An aspartate on one helix of the target, a putative glycerol-3-phosphate cytidyltransferase from Shewanella, is the most distinctive residue of this site. It offers a charged group to a binder's backbone beside an open strand edge and a patch of nonpolar side chains. The binder is a 68-residue minibinder. All structures and outcomes described here reflect how a predictive model sees the interface, and none comes from an experiment.

Target sequence: MSKKVLVVGVFDLFHRGHVEFLQKAAEFGDELIILINGDEMTEKYKRRPIYNEDDRAAILNSLACVSQVEVTNSFDIKPIIEKYGIDIIAHGDDWEHESYLAQIRCTPAYLDEQGVSLAYTQYHKSVSTSAILKQIKES

Starting binder sequence: GQTVIIEFFLGGKHKVIFEFPSDDAELIRELFREVHEIKEKARNGEITAEEAEREIRRLVREYEERQQ

Folding the sequences together gives this model.
Amino acid sequence: MSKKVLVVGVFDLFHRGHVEFLQKAAEFGDELIILINGDEMTEKYKRRPIYNEDDRAAILNSLACVSQVEVTNSFDIKPIIEKYGIDIIAHGDDWEHESYLAQIRCTPAYLDEQGVSLAYTQYHKSVSTSAILKQIKES
Amino acid sequence: GQTVIIEFFLGGKHKVIFEFPSDDAELIRELFREVHEIKEKARNGEITAEEAEREIRRLVREYEERQQ
């Protein structure tokens, strides 16, 4: 069976750190599916992205390691897990976190039932969206 | 730092967390495959959830030892 990896994120101001993370995440399986938080959803909990959702999706779809890109305006990712038959959710450790499972509206019991595992990968943090925005604001 | 941290969910009430010191994707994929097989045995009733947790923890220890 083909192993499917899901990554959920905003991916605004796409940079090398995003590339490194996605390439590593893709190595965990055979297909990499990306779920992008939409513009209005993202604005509700942080800020409206600089690149709109269509542009962010277009950039991600251009990457050789990406199999599918979908945009959502729902915090609940369970429909996506079931739609694609996700095996692994990959997450970067540079995201601000309280409970990650609560953020994606999942429980350990649900993930166990669906056969989903989590992988947290560290990568070299040479660039970040927050650092780019800070530099722009202070320039 | 090339560390991968993996969470497996067992029986809905337990999870196994370990820090995997290698970023070798092939080894990590093998671990995922073996864990999946153990969890399928528990889902099918061949072993209990507690037995599956013990097996997965033993497997994780073996992989960590091979990295040293």
């Amino acid at each position: 069976m083909s192993k499917k990896v899901l990554v959920v994120g905003v991916f605004d101001l796409f940079h090398r750190g995003h590339v490194e993370f996605l390439q590593k995440a893709a190595e965990f399986g055979d297909e990499l599916i990306i779920l992008i938080n939409g513009d209005e959803m993202t604005e509700k909990y942080k800020r409206r992205p600089i690149y709109n959702e269509d542009d962010r999706a277009a950039i991600l779809n251009s990457l050789a390691c990406v199999s599918q890109v979908e945009v959502t305006n729902s915090f609940d990712i369970k429909p996506i897990i079931e739609k694609y038959g996700i095996d692994i959710i990959a997450h970067g450790d540079d995201w601000e976190h309280e409970s990650y499972l609560a953020q994606i509206r999942c429980t350990p019991a649900y993930l166990d039932e669906q056969g989903v595992s989590l992988a947290y990968t560290q990568y070299h943090k040479s660039v970040s969206t927050s650092a780019i925005l800070k530099q722009i604001k202070e320039s | 730092g090339q560390t991968v941290i993996i969470e497996f969910f067992l029986g809905g009430k337990h999870k196994v967390i370990f820090e995997f010191p290698s970023d070798d994707a092939e080894l990590i994929r093998e671990l995922f495959r073996e864990v999946h097989e153990i969890k399928e045995k528990a889902r099918n009733g061949e072993i209990t959830a507690e037995e599956a947790e013990r097996e997965i923890r033993r497997l994780v220890r073996e992989y960590e030892e091979r990295q040293q």

The aspartate is target D112, which accepts backbone hydrogen bonds from binder G11 and G12. The binder's first strand pairs with the target strand at L118 and Y120, while its first helix lies across target F28 and I88. Each mutant is compared with the parent sequence, meaning the best design up to that point, and all mutations are in the binder.

V35L lengthens a residue in the first helix that has no persistent contact with the target. The mutant is predicted to bind much more tightly and becomes the parent sequence. Leucine makes no persistent contact either, but binder E7 gains a hydrogen bond to target H97, and binder R29 shifts from target G29 and D30 toward E27. The effect is probably indirect, since leucine suits a helix better than valine and may improve the binder's internal packing.

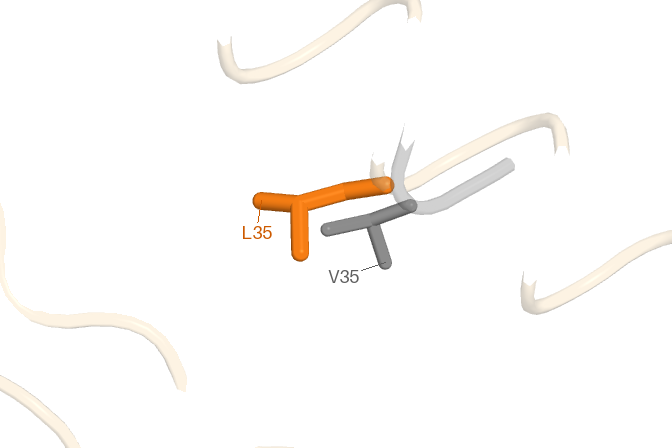
V35L, with no target residue near enough to draw; close-ups show old side chains in gray, new ones in orange and target residues in blue. Each close-up shows one of several predicted models, with close polar atoms joined by dashes; the text follows the consensus of the predictions, so the two can differ.

H14W enlarges a second-strand residue that likewise lacks a lasting target contact. Predicted binding is much weaker, and the model cannot place the binder with confidence. The bulky indole may disturb the binder's own sheet, although no contacts are available to test this.

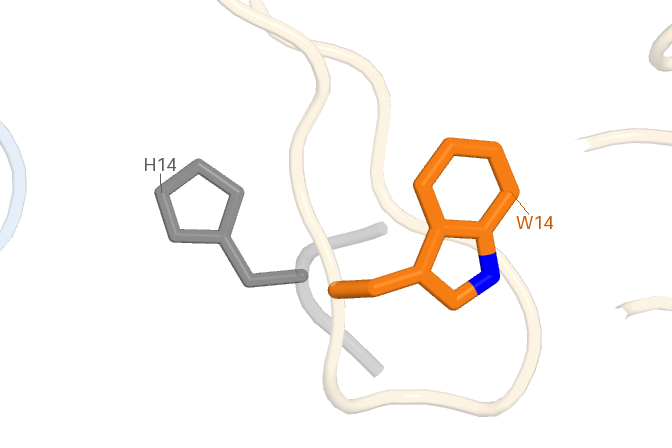
H14W, with no target residue within drawing range.

F9Y and K13E are made together. Binder F9 rests against target P108, L111, D112 and L118, whereas K13, in the following loop, only grazes P108. The pair is predicted to bind far more weakly. Tyrosine keeps the ring's contacts and hydrogen-bonds to target H97, and E13 stays peripheral, but binder H36 and K39 lose their bonds to the target backbone at F28 and D87. A hydroxyl may be costly in this largely nonpolar pocket, though this mutant cannot separate the mutations.

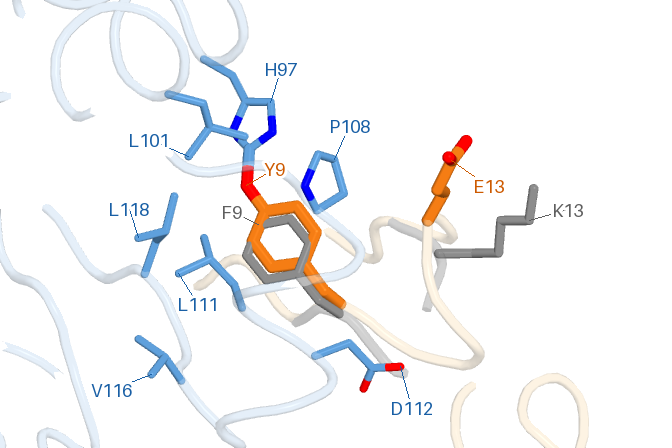
F9Y and K13E with target H97, P108, L111, D112 and L118.

V4I and F32L alter residues that both touch target F28, one from the strand and one from the helix, with F32 also reaching I88. Much weaker binding is predicted. I4 retains F28, but L32 touches only I88, and binder H36 loses its contacts with target K3, F28 and I88. The smaller leucine plausibly underfills this patch, but the loss cannot be assigned to it alone.

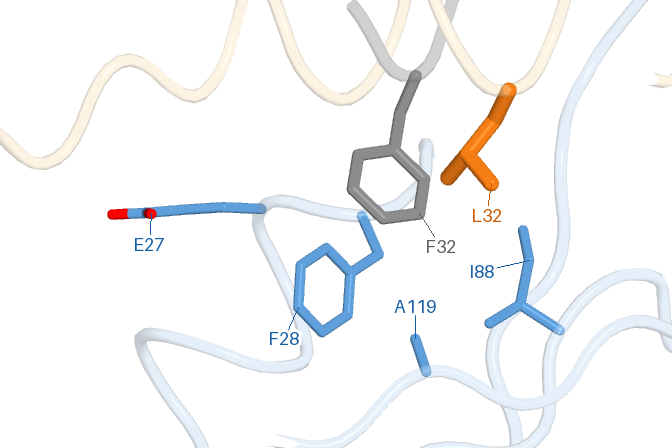
F32L with target E27, F28, I88 and A119.

R43N shortens a helix residue that lies against target G115. This mutant is expected to bind far more weakly. Asparagine makes no lasting contact, and binder H36 and K39 lose backbone partners on the target. Arginine's reach probably helps to seat this end of the helix.

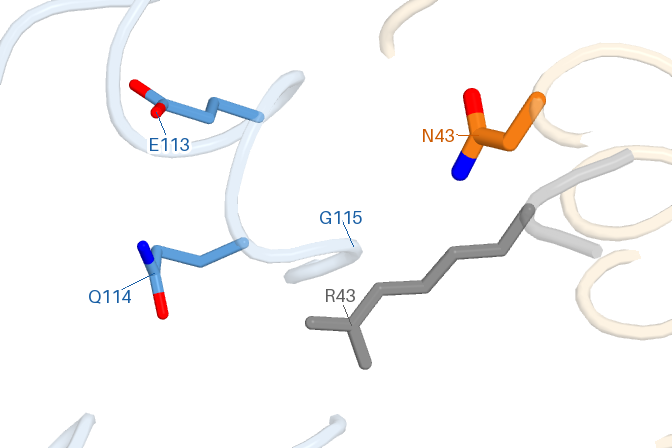
R43N with target E113, Q114 and G115.

I5L is combined with R43K. Binder I5 meets target Y120 through both backbone and side chain, and R43 again starts against G115. Binding is predicted to weaken sharply, with no reliable pose. Leucine favors strands less than isoleucine, and lysine lacks arginine's broad guanidinium group, so either could be responsible.

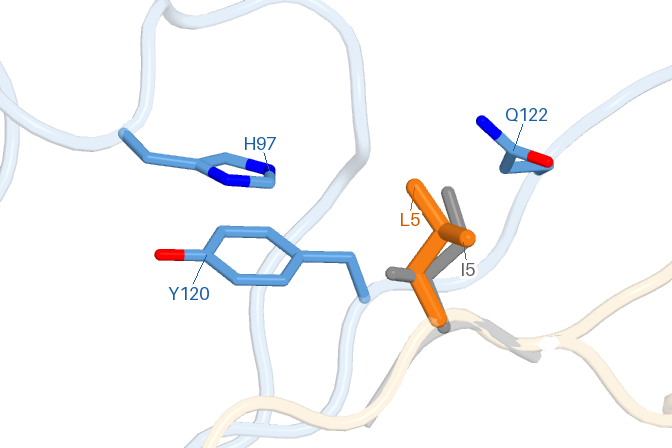
I5L with target H97, Y120 and Q122.

G11D and A25I replace small residues, of which G11 bonds to target D112 through its backbone and A25 touches E27. The prediction is for much weaker binding. D11 keeps the backbone bond and I25 spreads over target K24, E27 and F28, while binder H36 loses F28 and I88. Repulsion from D112 or crowding by isoleucine might account for the result.

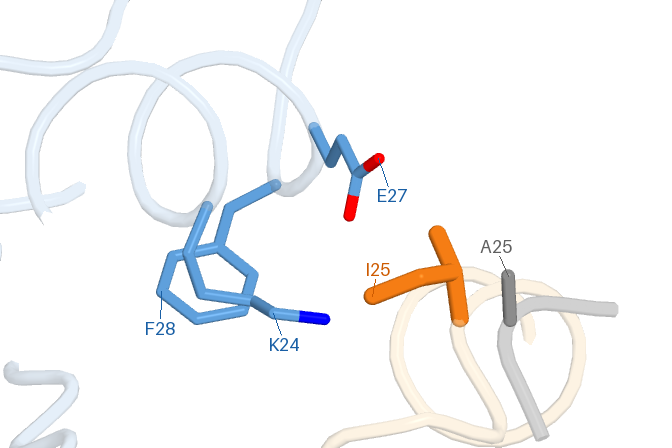
A25I with target K24, E27 and F28.

E7K reverses the charge of a strand residue that hydrogen-bonds to target H97 and Y120 and pairs with the backbone of L118. It is predicted to bind much more weakly, and its placement is too uncertain to read contacts from. Lysine cannot accept hydrogen bonds as a carboxylate does, which may matter beside the target's histidine.

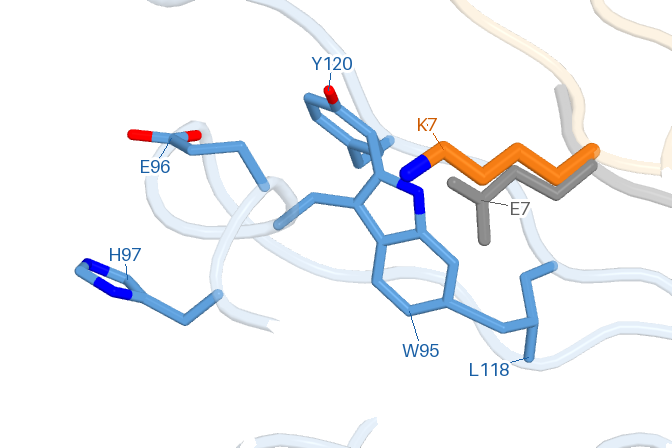
E7K with target W95, E96, H97, L118 and Y120.

L10Y puts a ring at a strand position that only brushes target D112. Predicted affinity falls steeply. Tyrosine is just as marginal at the interface, yet binder F32 loses target F28 and binder H36 loses K3. The local contacts do not explain the result, which may arise within the binder.

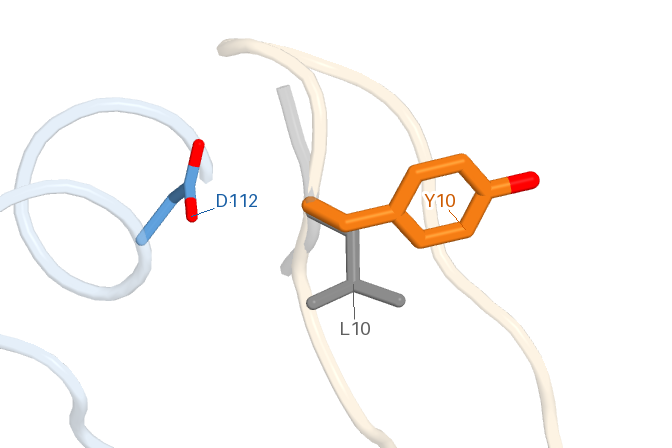
L10Y with target D112.

V4I returns, now with K13D, changing the valine against target F28 and the lysine at the fringe of P108. This mutant is predicted to bind more tightly, and both mutations enter the parent sequence. I4 keeps F28, the backbone of D13 bonds to target D112 despite their like charges, and binder R43 gains a salt bridge to D112, although binder E7 loses target Y120. Aspartate may favor a turn that presents its backbone to D112, but neither mutation is tested alone.

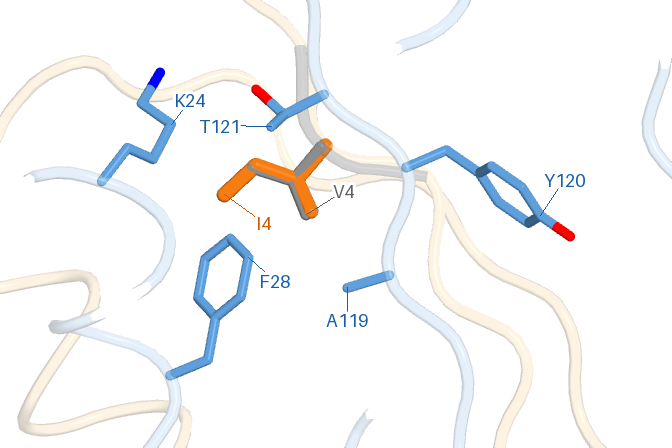
V4I with target K24, F28, A119, Y120 and T121.

F9Y is next made by itself, at the ring that contacts target P108, L111, D112 and L118. The model predicts far weaker binding. Tyrosine touches the same residues, but binder G12 and D13 lose their backbone bonds to D112. The added hydroxyl is thus sufficient for a large predicted loss, perhaps because it shifts the ring and the loop that follows.

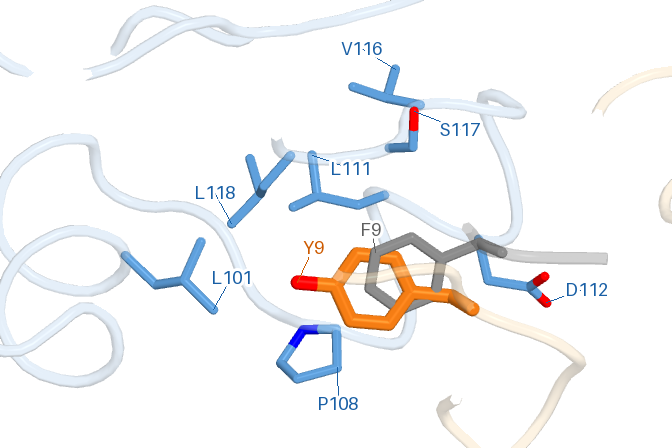
F9Y with target L101, P108, L111, D112 and L118.

I4A trims the isoleucine that lies on target F28, and the mutant is predicted to bind more weakly. Alanine touches target T121 instead, and binder S22 loses its backbone bond to target K24. Since valine and isoleucine both reach F28, a methyl group appears too short for this position.

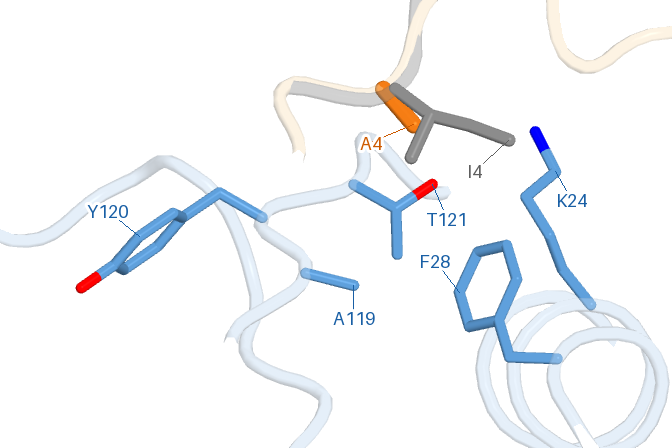
I4A with target K24, F28, A119, Y120 and T121.

F8V removes the strand phenylalanine that covers target S117. Weaker binding is the predicted result. Valine scarcely reaches S117, and binder G12 and D13 lose their bonds to target D112. The larger ring may brace the strand ahead of that loop.

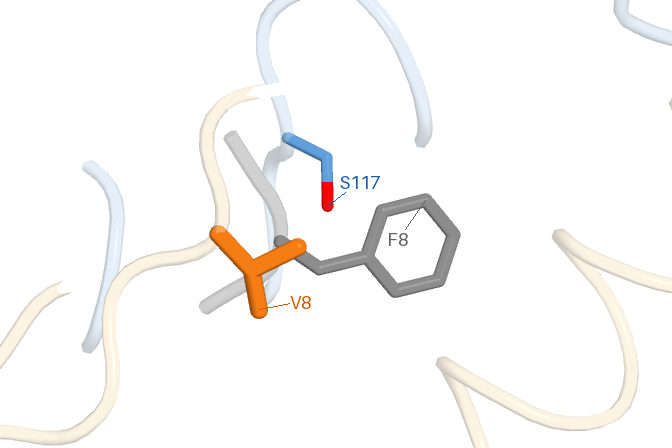
F8V with target S117.

D23P replaces a loop aspartate that forms a salt bridge with target K24. The mutant is predicted to bind much more weakly. Proline only skims target K24 and E27, and the distant bonds from binder G12 and D13 to target D112 also disappear. Both the missing charge and proline's constrained backbone could contribute.

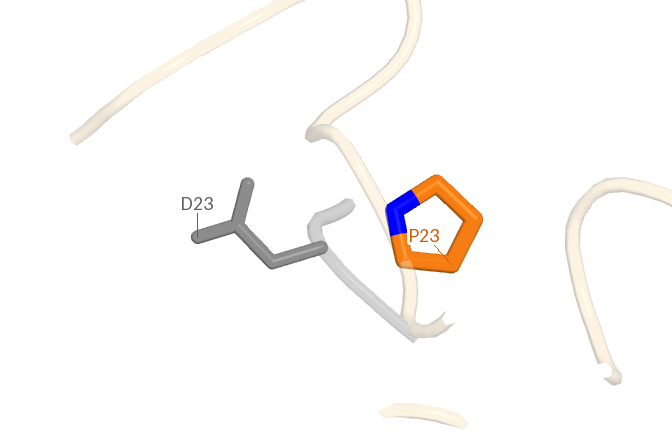
D23P, with no target residue close enough to appear.

Q2N shortens a residue near the binder's N-terminus that hydrogen-bonds to target K24. It is predicted to bind more tightly, so N2 joins the parent sequence. Asparagine makes only glancing contact with K24, while binder E7 regains contact with target Y120. Giving up a peripheral bond may let the strand settle, but the contacts offer little explanation.

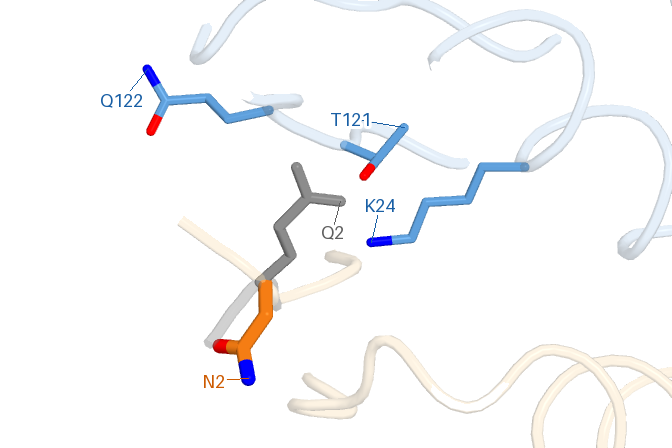
Q2N with target K24, T121 and Q122.

E40I replaces a helix glutamate that forms a salt bridge with target K3. A large drop in affinity is predicted. Isoleucine has no lasting target contact, and binder F8 and G12 lose their contacts with target S117 and D112. A nonpolar, β-branched residue may sit poorly at this helix position.

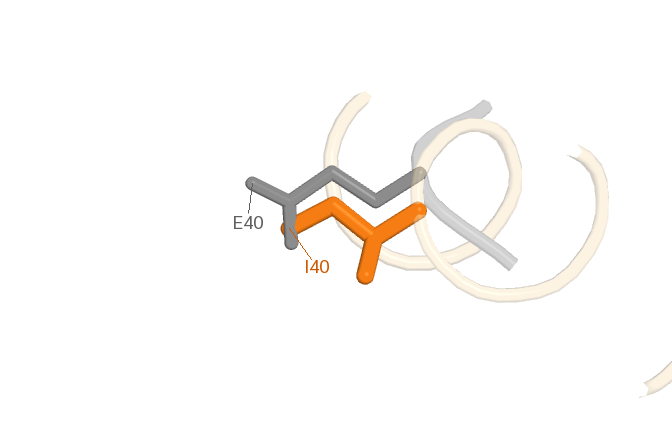
E40I, with no target residue near enough to show.

E40R reverses the charge of the same glutamate opposite target K3. The mutant is predicted to bind about as tightly as the parent sequence, which is retained. Arginine also lacks a lasting contact, so the salt bridge seems dispensable. The loss with isoleucine more likely reflects a need for a polar, helix-friendly side chain.

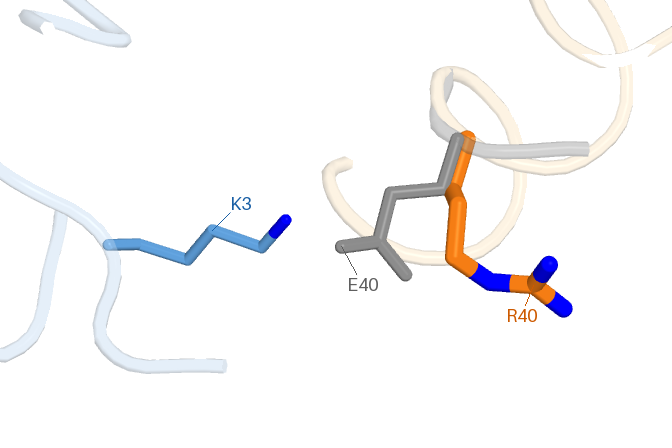
E40R with target K3.

T3V and I6V alter strand residues in light contact with the target, T3 near Y120, T121 and Q122, and I6 near L118 and A119. Predicted binding is essentially unchanged, and neither mutation is kept. V3 pairs with the backbone of target Q122 and V6 remains marginal, while binder E7 loses contact with target Y120. These changes may be minor or may offset each other.

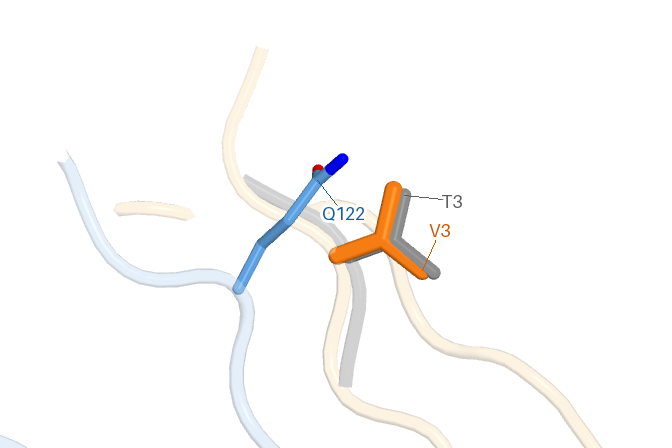
T3V with target Q122.

The best design carries Q2N, V4I, K13D and V35L. It has a confidently modelled interface and is predicted to bind much more tightly than the starting design.

Final binder sequence: GNTIIIEFFLGGDHKVIFEFPSDDAELIRELFRELHEIKEKARNGEITAEEAEREIRRLVREYEERQQ

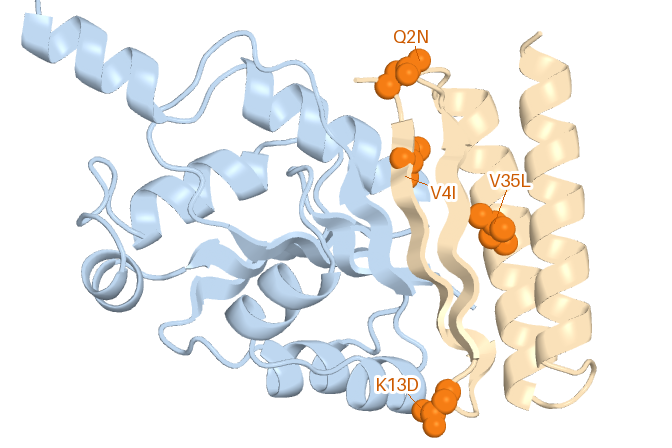
The final complex, with the target in pale blue, the binder in pale orange and side chains that differ from the start as orange spheres.

For this target, the predictions favor a binder strand paired with target L118 and Y120. That strand carries a branched nonpolar residue at position 4 against target F28, a carboxylate at 7 toward H97, a large ring at 8 over S117, and phenylalanine at 9 among P108, L111 and L118. The backbone of binder residues 11 to 13 should face target D112, since its bonds are lost in several mutants with weaker predicted binding.

Across the rest of the site, the favored design has aspartate at binder position 23 for target K24, arginine at 43 near G115, and F32 and H36 over the target's F28 and I88 patch, although the evidence for these last residues is indirect. Away from direct contact, leucine is preferred to valine at 35, and at the edge, asparagine is preferred to glutamine at 2. Position 40 accepts a long polar residue of either charge. The predictions disfavor lysine at 7, tyrosine at 9 or 10, tryptophan at 14, proline at 23, isoleucine at 40, and shortened side chains at 4, 8 and 43.